# Shaping a minibinder against an Anaerolinea SCP2 domain

The target, an SCP2 domain-containing protein from Anaerolinea, or possibly one domain of it: MQVQSEKFWRVEEIMQEPEKNQITQILLQAFQPEKAGGIKAVIQVELSGMNGGNYYLRIENGHLEGGEGRVEKPHLTLVSDMQTLMDILQKKSDPMNAFFQGRLQVKGDMGLAMKLIQVFKNPWS

The starting binder, 66 residues long: SENEELIKKILAIFMAALIPALYVYQKKKLKEAEEKGASPEEIEKIKKEIQEYAEQAIEIKEELKQ

Backbone model:
Amino acid sequence: MQVQSEKFWRVEEIMQEPEKNQITQILLQAFQPEKAGGIKAVIQVELSGMNGGNYYLRIENGHLEGGEGRVEKPHLTLVSDMQTLMDILQKKSDPMNAFFQGRLQVKGDMGLAMKLIQVFKNPWS
Amino acid sequence: SENEELIKKILAIFMAALIPALYVYQKKKLKEAEEKGASPEEIEKIKKEIQEYAEQAIEIKEELKQ
């Protein structure tokens, strides 16, 4: 398994704090890779503030990958500060309130975003 | 596997932010479709999508209260 080992170190540090976040587990269970086969999407995540950074997700051929860094032409960009994400992961805030308070922004191809949401089943129905 | 877990967590955060963004986006599209006299089938499809986003948002909010 040859992966960018430096990015693993930073990933591990971030993952430790919110590992038991219930919202994360719900969304992970909702991912349906068999429905993502025709979708190609590059998503940029920009986190400002202390311990922030730039991260990306790539969906292609029913496969997800991600890493650290900026991509040149993302289809969608999520913009937030690191504290907002940590508050959500620690159950101190919800993403709905954060979005309407302007602490979360989603930019880019909203038509593609509509397709992406369809590859995740609704775990509450 | 560690990279896979990061991807899943980033995706979960992305999905949590995407749902309210799509809700707002689709409400704008519904208003535009009604003003342009779109077909009843198109309007109903948009309304169903809005309802699904609202339901997902409510369920996420309820899970966060625990």
């Amino acid at each position: 398994m040859q992966v960018q080992s430096e990015k693993f170190w930073r990933v591990e540090e971030i993952m430790q704090e919110p590992e038991k976040n219930q919202i994360t587990q719900i969304l992970l269970q909702a991912f349906q890779p068999e429905k993502a086969g025709g979708i190609k999407a590059v998503i940029q995540v920009e986190l400002s503030g202390m311990n922030g950074g730039n991260y990306y997700l790539r969906i292609e051929n029913g496969h997800l990958e991600g890493g650290e860094g900026r991509v040149e032409k993302p289809h969608l960009t999520l913009v937030s500060d690191m504290q907002t994400l940590m508050d959500i992961l620690q159950k101190k805030s919800d993403p709905m309130n954060a979005f309407f308070q302007g602490r979360l922004q989603v930019k880019g191809d909203m038509g593609l975003a509509m397709k992406l949401i369809q590859v995740f089943k609704n775990p509450w129905s | 596997s560690e990279n896979e877990e990061l991807i899943k967590k980033i995706l979960a955060i992305f999905m949590a932010a995407l749902i309210p963004a799509l809700y707002v986006y689709q409400k704008k599209k519904l208003k535009e479709a009604e003003e342009k006299g779109a077909s009843p089938e198109e309007i109903e499809k948009i309304k169903k999508e809005i309802q699904e986003y609202a339901e997902q948002a409510i369920e996420i909010k309820e899970e966060l209260k625990q």

The site is largely hydrophobic. In the starting complex, the binder's first helix runs past target strand residues such as Val45, Leu78 and Val106, and meets helices bearing Met96, Phe99, Phe100, Met110 and Ile117. The binder's second helix adds contacts with target Ile23, Pro95 and Trp124, among others.

Every structure and binding outcome here comes from computation, and none is measured. Each design is built on, and compared with, the best one so far, called the working design.

## Design 1

Leucine in place of Ala16, with isoleucine in place of Leu64, is predicted to render the binder far more potent at binding the target. Leu16 keeps alanine's contact with target Pro95 and also reaches Leu27. On the second helix, Ile64 stays against target Ile23 but trades Asp94 and Pro95 for Lys91. The larger side chain at 16 plausibly fills a hydrophobic gap, though the credit belongs to the pair. Both enter the working design.

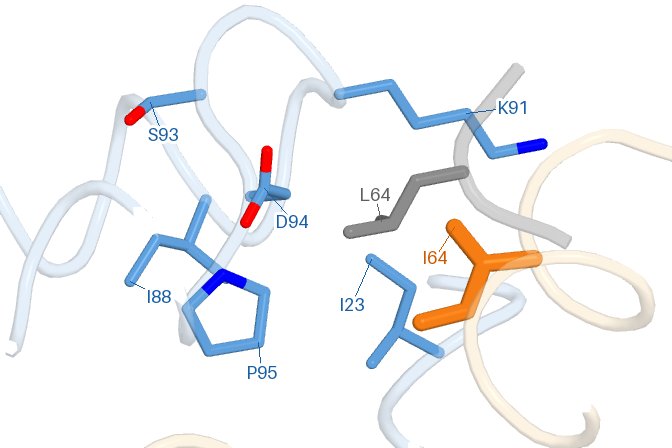
Isoleucine in place of Leu64 near target Ile23, Lys91, Asp94 and Pro95, with the old side chain gray, the new one orange and target residues blue. Here and below, any dashes link polar atoms that lie close in one sampled model; a bond that most other predictions lack is treated as absent in the text.

## Design 2

Scoring asparagine in place of Leu16 suggests much poorer binding. Leucine lies against target Leu27 and Pro95, whereas with asparagine the binder cannot be placed reliably. The two side chains are similar in size, so polarity is the likely problem: an amide needs hydrogen-bond partners that these nonpolar side chains cannot supply. Leu16 stays.

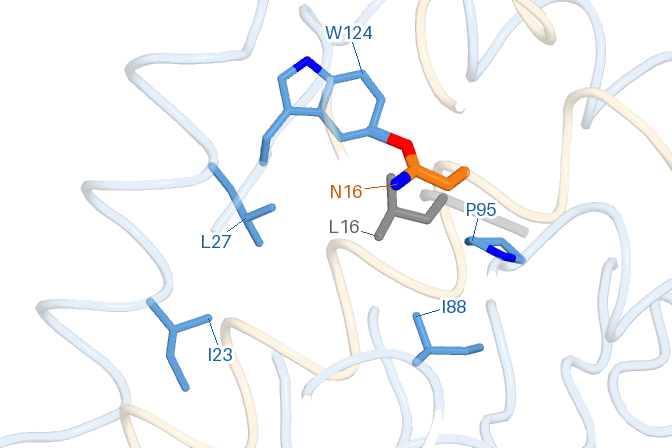
Asparagine in place of Leu16, near target Leu27, Ile88 and Pro95.

## Design 3

There is reason to expect that aspartate in place of Ala17 makes binding much weaker. Alanine only grazes target Leu78, Leu104 and Val106, and the altered binder has no dependable modelled position. Burying a carboxylate among those residues would strip away its water without offering a countercharge, which may explain the loss. The substitution is dropped.

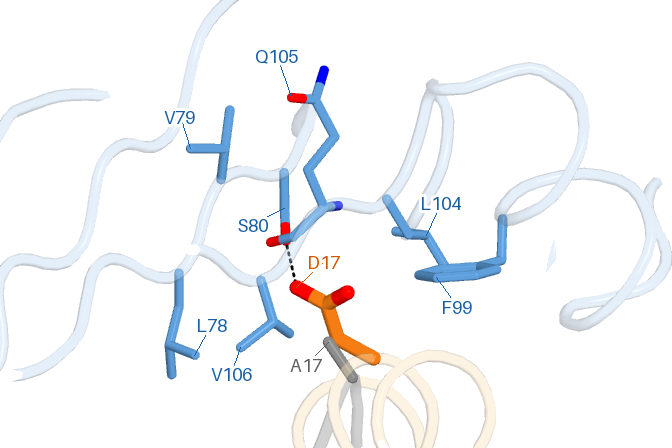
Aspartate in place of Ala17, near target Leu78, Leu104 and Val106.

## Design 4

Leucine in place of Glu4, with alanine in place of Gln26, leaves the binder's predicted potency about the same. Leu4 removes a negative charge near target Glu17 and meets Trp9 and Ile14, while Ala26 gives up glutamine's contact with target Met114. Binder Tyr25 now touches that methionine, and binder Lys8 forms a salt bridge with target Glu19. Gains and losses may cancel, or each may matter little. Neither substitution is kept.

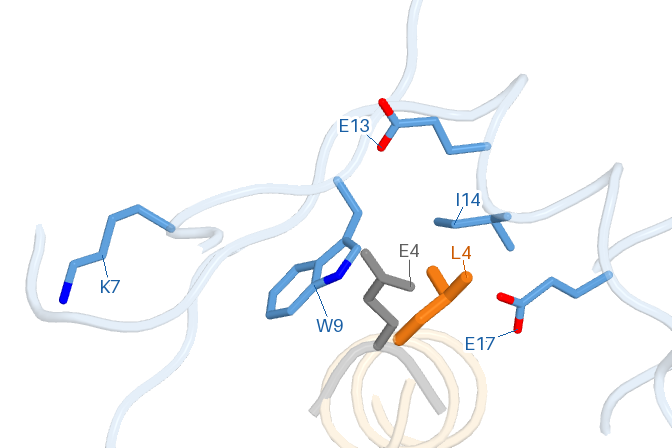
Leucine in place of Glu4, near target Trp9, Ile14 and Glu17.

## Design 5

Scoring arginine in place of Lys9, with alanine in place of Ile19, suggests far poorer binding. Lys9 rests against target Leu89, and Ile19 lightly brushes target Met96 and Ile117. After the change, the binder's placement is uncertain. Arginine preserves the charge but changes its shape, while alanine removes hydrophobic bulk, and either could be responsible. Both are discarded.

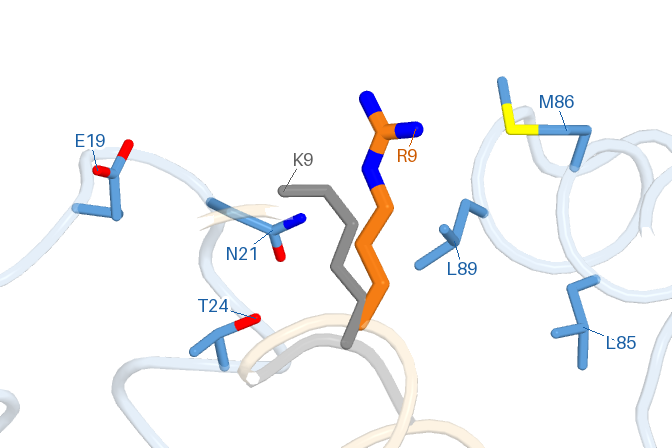
Arginine in place of Lys9, near target Glu19, Leu85 and Leu89.

## Design 6

There is reason to expect that alanine in place of Ile7, with isoleucine in place of Ala17, makes binding much weaker. Ile7 contacts target Trp9, Gly66 and Gly67, while Ala17 sits just within reach of target Leu78, Leu104 and Val106. The new complex is too uncertain to show what replaces these contacts. Lost packing at 7 and crowding at 17 are both plausible, since a light contact need not mean spare room. The working design stands.

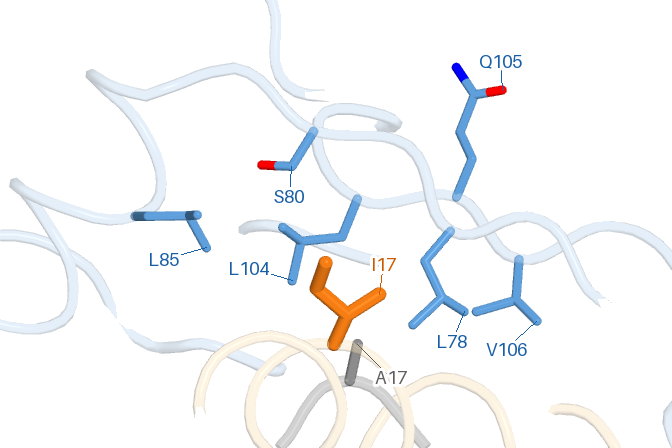
Isoleucine in place of Ala17, near target Leu78, Leu85, Leu104 and Val106.

## Design 7

Phenylalanine in place of Ile7, with glycine in place of Ala12, is predicted to render the binder far less potent. Phe7 keeps target Trp9 but exchanges Gly66 and Gly67 for Ile23. Where Ala12 meets target Thr24 and Leu27, glycine merely skims Trp124. The binder shifts, and its Lys8, Leu18 and Gln26 lose target Ile14, Ile117 and Met114, respectively. Glycine may loosen the helix, or the ring may displace it. Neither is carried forward.

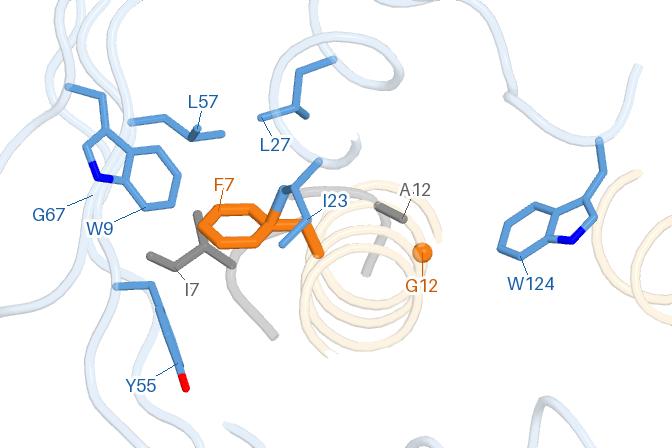
Phenylalanine in place of Ile7 and glycine in place of Ala12, near target Trp9, Ile23, Leu27 and Trp124.

## Design 8

Scoring leucine in place of Ile10 suggests better binding. Isoleucine touches target Val45, Leu47 and Tyr55, whereas leucine touches Tyr55 and Leu57. Nearby contacts rearrange: binder Lys9 gains a hydrogen bond to the backbone of target Glu17, for example, while binder Ala12 loses target Leu27. The two side chains are isomers, so the benefit probably comes from shape, or from leucine's greater preference for helices. Leu10 joins the working design.

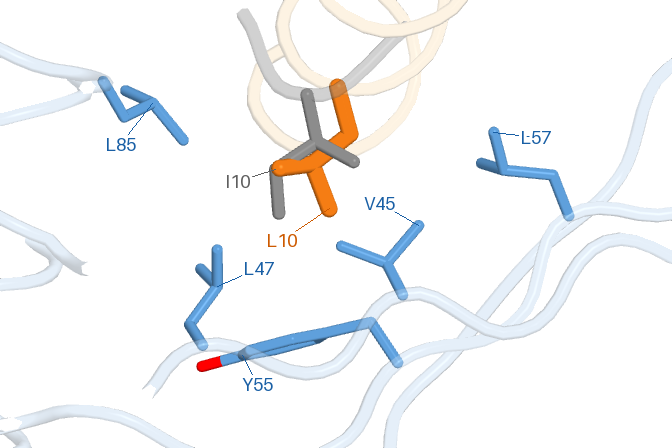
Leucine in place of Ile10, near target Val45, Leu47, Tyr55 and Leu57.

## Design 9

There is reason to expect that phenylalanine in place of Tyr53 makes binding weaker. Without its hydroxyl, this second-helix ring contacts target Met114 instead of Ile117. Binder Gln26 loses target Met114, and binder Ile60 loses target Met96. Tyrosine shows no hydrogen bond to the target, so the cost seems to lie in altered packing. Tyr53 stays.

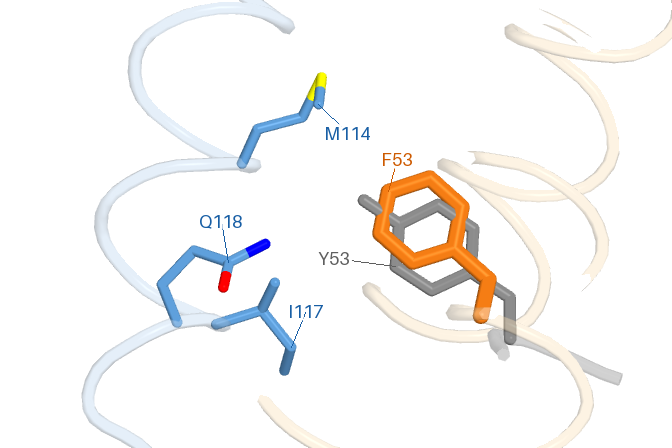
Phenylalanine in place of Tyr53, near target Met114, Ile117 and Gln118.

## Design 10

Tyrosine in place of Ala21 is predicted to render the binder less potent. It retains alanine's contacts with target Phe99 and Val106, adds Met110 and Ala113, and hydrogen-bonds to the backbone of Gly108. Despite some further gains, binder Leu18 and Gln26 lose target Ala113 and Met114, and binder Lys9 loses its bond to target Glu17. The ring may win its contacts by pushing its neighbours out of place, so more contact need not mean a better fit. Ala21 stays.

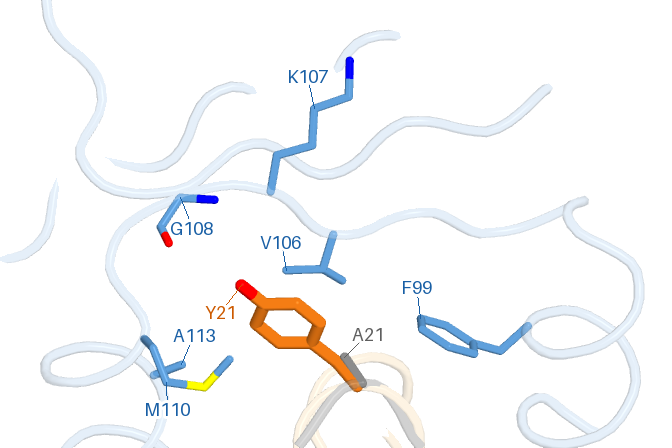
Tyrosine in place of Ala21, near target Phe99, Val106, Gly108 and Met110.

## Design 11

Scoring alanine in place of Glu52 suggests essentially unchanged binding. Glutamate, on the second helix, forms a salt bridge with target Lys121, which alanine hardly reaches. Binder Lys9 also loses its hydrogen bonds to the target backbone at Ile14 and Glu17. Salt bridges often contribute little when water competes for both charges, as may happen here. The working design keeps Glu52.

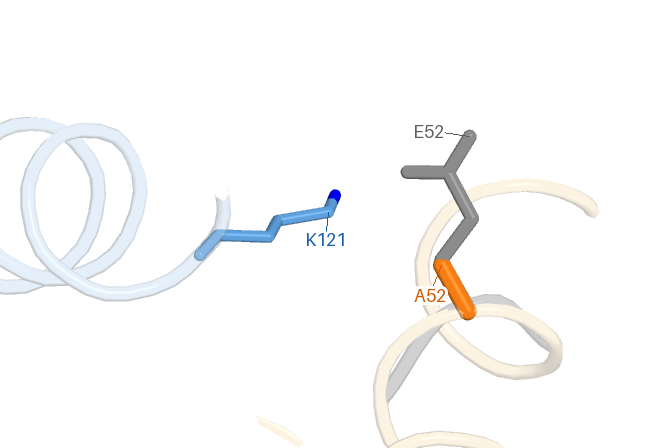
Alanine in place of Glu52, near target Lys121.

## Design 12

There is reason to expect that valine in place of Leu11 makes binding far weaker. Leucine nestles against target Phe31, Leu57 and Leu64. Valine keeps only Leu57 of these, and meets Leu28 and Phe120. Other first-helix residues gain hydrophobic contacts, but binder Lys9 loses its bonds to the target backbone. Valine is shorter and less suited to a helix, so it probably seats this segment less well. Leu11 stays.

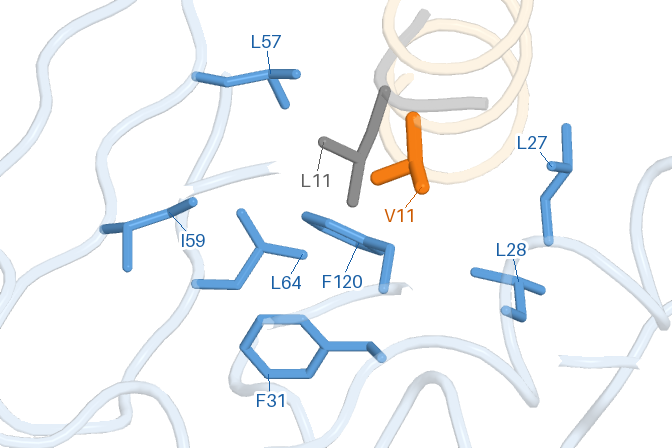
Valine in place of Leu11, near target Leu28, Phe31, Leu57, Leu64 and Phe120.

## Design 13

Phenylalanine in place of Leu6 is predicted to render the binder neither more nor less potent. The ring keeps target Tyr55 and exchanges Ile14 and Met15 for Met82. Binder Lys8 picks up target Ile14, while binder Lys9 loses its bonds to the target backbone. This looks like a trade between comparable arrangements, and the substitution is not adopted.

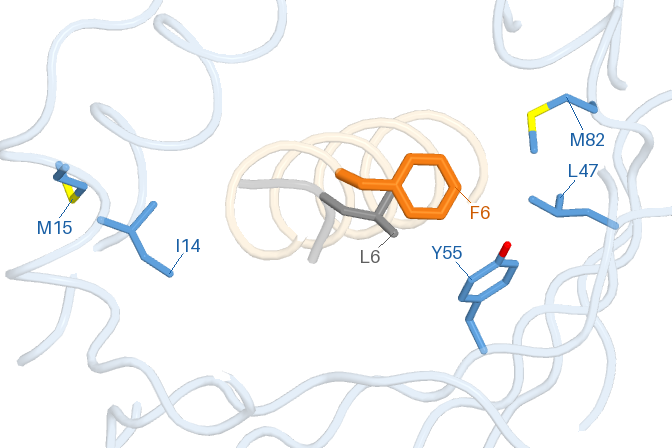
Phenylalanine in place of Leu6, near target Ile14, Met15, Tyr55 and Met82.

## Design 14

Scoring leucine in place of Pro20 suggests better binding. Both residues contact target Met96, Phe99 and Phe100, but the binder shifts. Its Leu6 moves from target Tyr55 to Leu89, its Glu4 meets target Ile26, and its Glu5 hydrogen-bonds to target Trp124. Proline lacks a backbone amide hydrogen and tends to bend a helix, so leucine may allow a more regular helix while covering the same hydrophobic patch. Leu20 enters the working design.

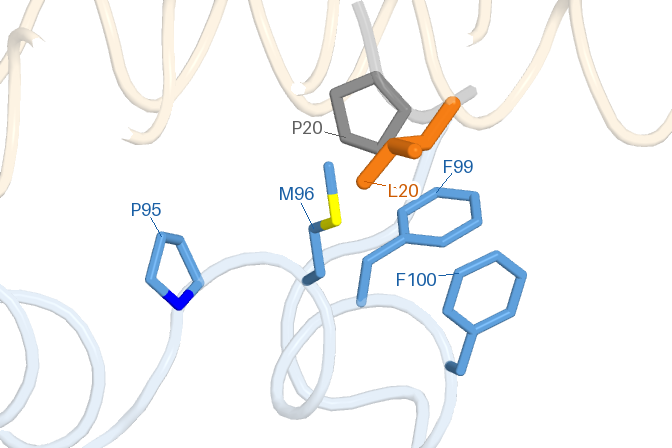
Leucine in place of Pro20, near target Met96, Phe99 and Phe100.

## Design 15

There is reason to expect that glutamate in place of Leu20 makes binding weaker. Glutamate retains target Met96 and Phe99 but loses Phe100. Both side chains suit a helix, so the comparison suggests that this patch rewards a nonpolar surface as well as a regular backbone. Leu20 stays.

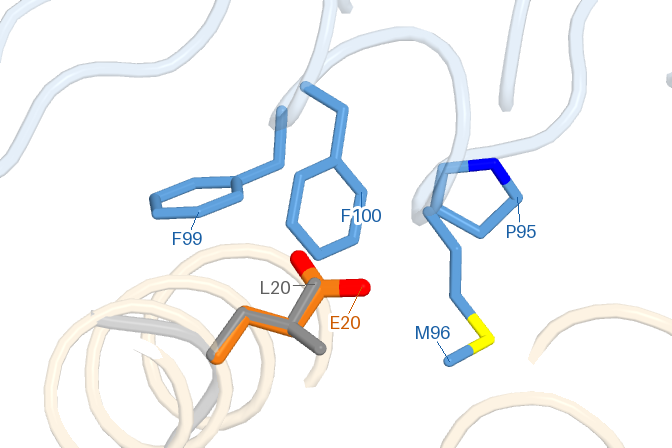
Glutamate in place of Leu20, near target Met96, Phe99 and Phe100.

## Design 16

Phenylalanine in place of Tyr53, now in the binder carrying Leu20, leaves predicted potency about the same. The ring keeps target Ile117 and adds Met114, which binder Tyr25 loses. In design 9 the same substitution gives up Ile117, which may explain why it is costly there: an effect can depend on how the rest of the binder sits. Tyr53 is retained.

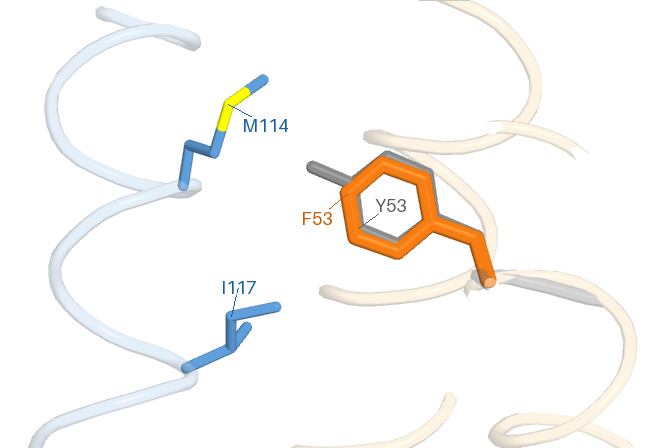
Phenylalanine in place of Tyr53, near target Met114 and Ile117.

## Design 17

Scoring tyrosine in place of Ile7 suggests little change in binding. In the shifted binder, Ile7 lies against target Gln22, Ile23 and Ile26. Tyrosine keeps Gln22 and Ile23, and binder Glu5 gains packing against target Trp124. There appears to be room for a ring here, but no clear reward for it. The working design keeps Ile7.

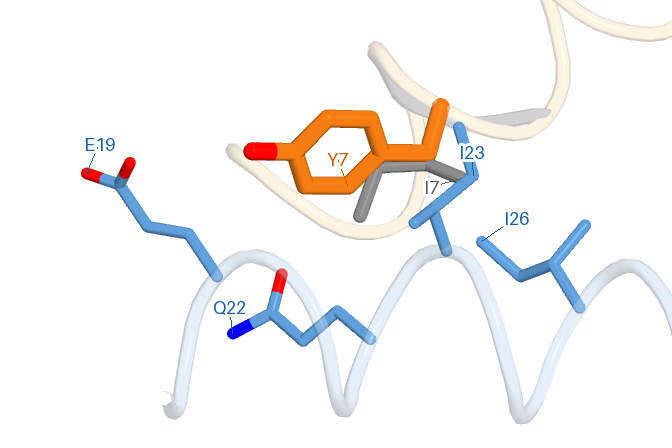
Tyrosine in place of Ile7, near target Gln22, Ile23 and Ile26.

## Design 18

There is reason to expect that glycine in place of Ala21 makes binding neither stronger nor weaker. Alanine sits against target Phe99 and Val106, while glycine makes only glancing contact with Phe99 and Met110. Together with design 10, this suggests that avoiding bulk matters more here than the methyl group's own packing. Ala21 stays.

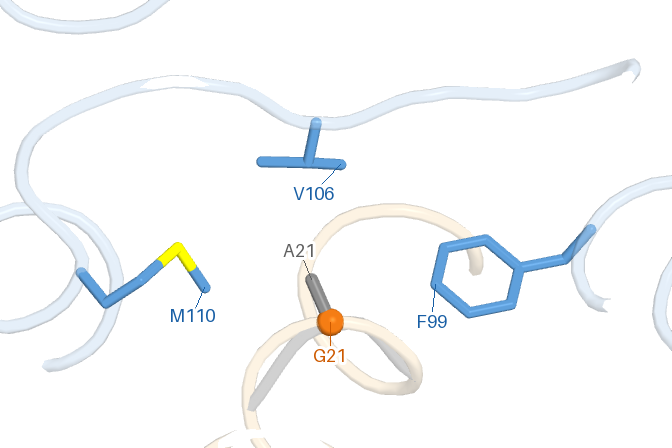
Glycine in place of Ala21, near target Phe99, Val106 and Met110.

## The resulting binder

Design 14 is the best overall. It carries leucine in place of Ile10, Ala16 and Pro20, and isoleucine in place of Leu64. Its predicted binding is far better than that of the starting binder, and its interface is modelled with confidence.

Its sequence: SENEELIKKLLAIFMLALILALYVYQKKKLKEAEEKGASPEEIEKIKKEIQEYAEQAIEIKEEIKQ

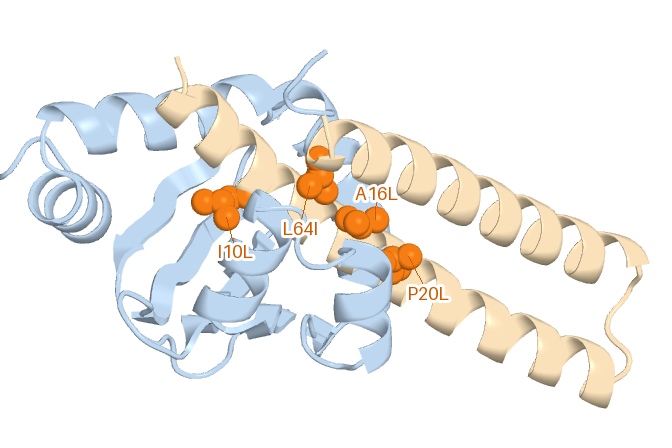
The whole final complex, with the target pale blue, the binder pale orange and side chains that differ from the start as orange spheres.

## What this target wants

The predictions favor a first helix with an extensive hydrophobic surface. In the final model, binder Leu10, Ile13 and Phe14 together cover target residues including Leu78, Leu85 and Leu89. Binder Leu16 and Leu20 cover target Pro95, Met96, Phe99 and Phe100, while binder Leu18, Leu22 and Tyr25 engage the stretch from target Val106 to Ile117. The second helix adds Tyr53 against target Ile117 and a salt bridge from Lys61 to target Asp94. Several of these binder positions are never varied, so their importance is inferred from contacts alone.

Among the side chains tried, the predictions favor leucine at binder positions 10, 11, 16 and 20, and a small residue at 21. Alanine is the safest choice at 17, although isoleucine is tried there only alongside another substitution. Positions 6 and 52 tolerate the changes tried, as does 7 once Leu20 is present.

The predictions disfavor polar or charged groups facing the hydrophobic patches, as with asparagine at 16, aspartate at 17 and glutamate at 20. They also disfavor proline at 20, a large ring at 21 and the shorter valine at 11. Across this site, a nonpolar side chain that fits appears to count for more than one that simply touches more of the target.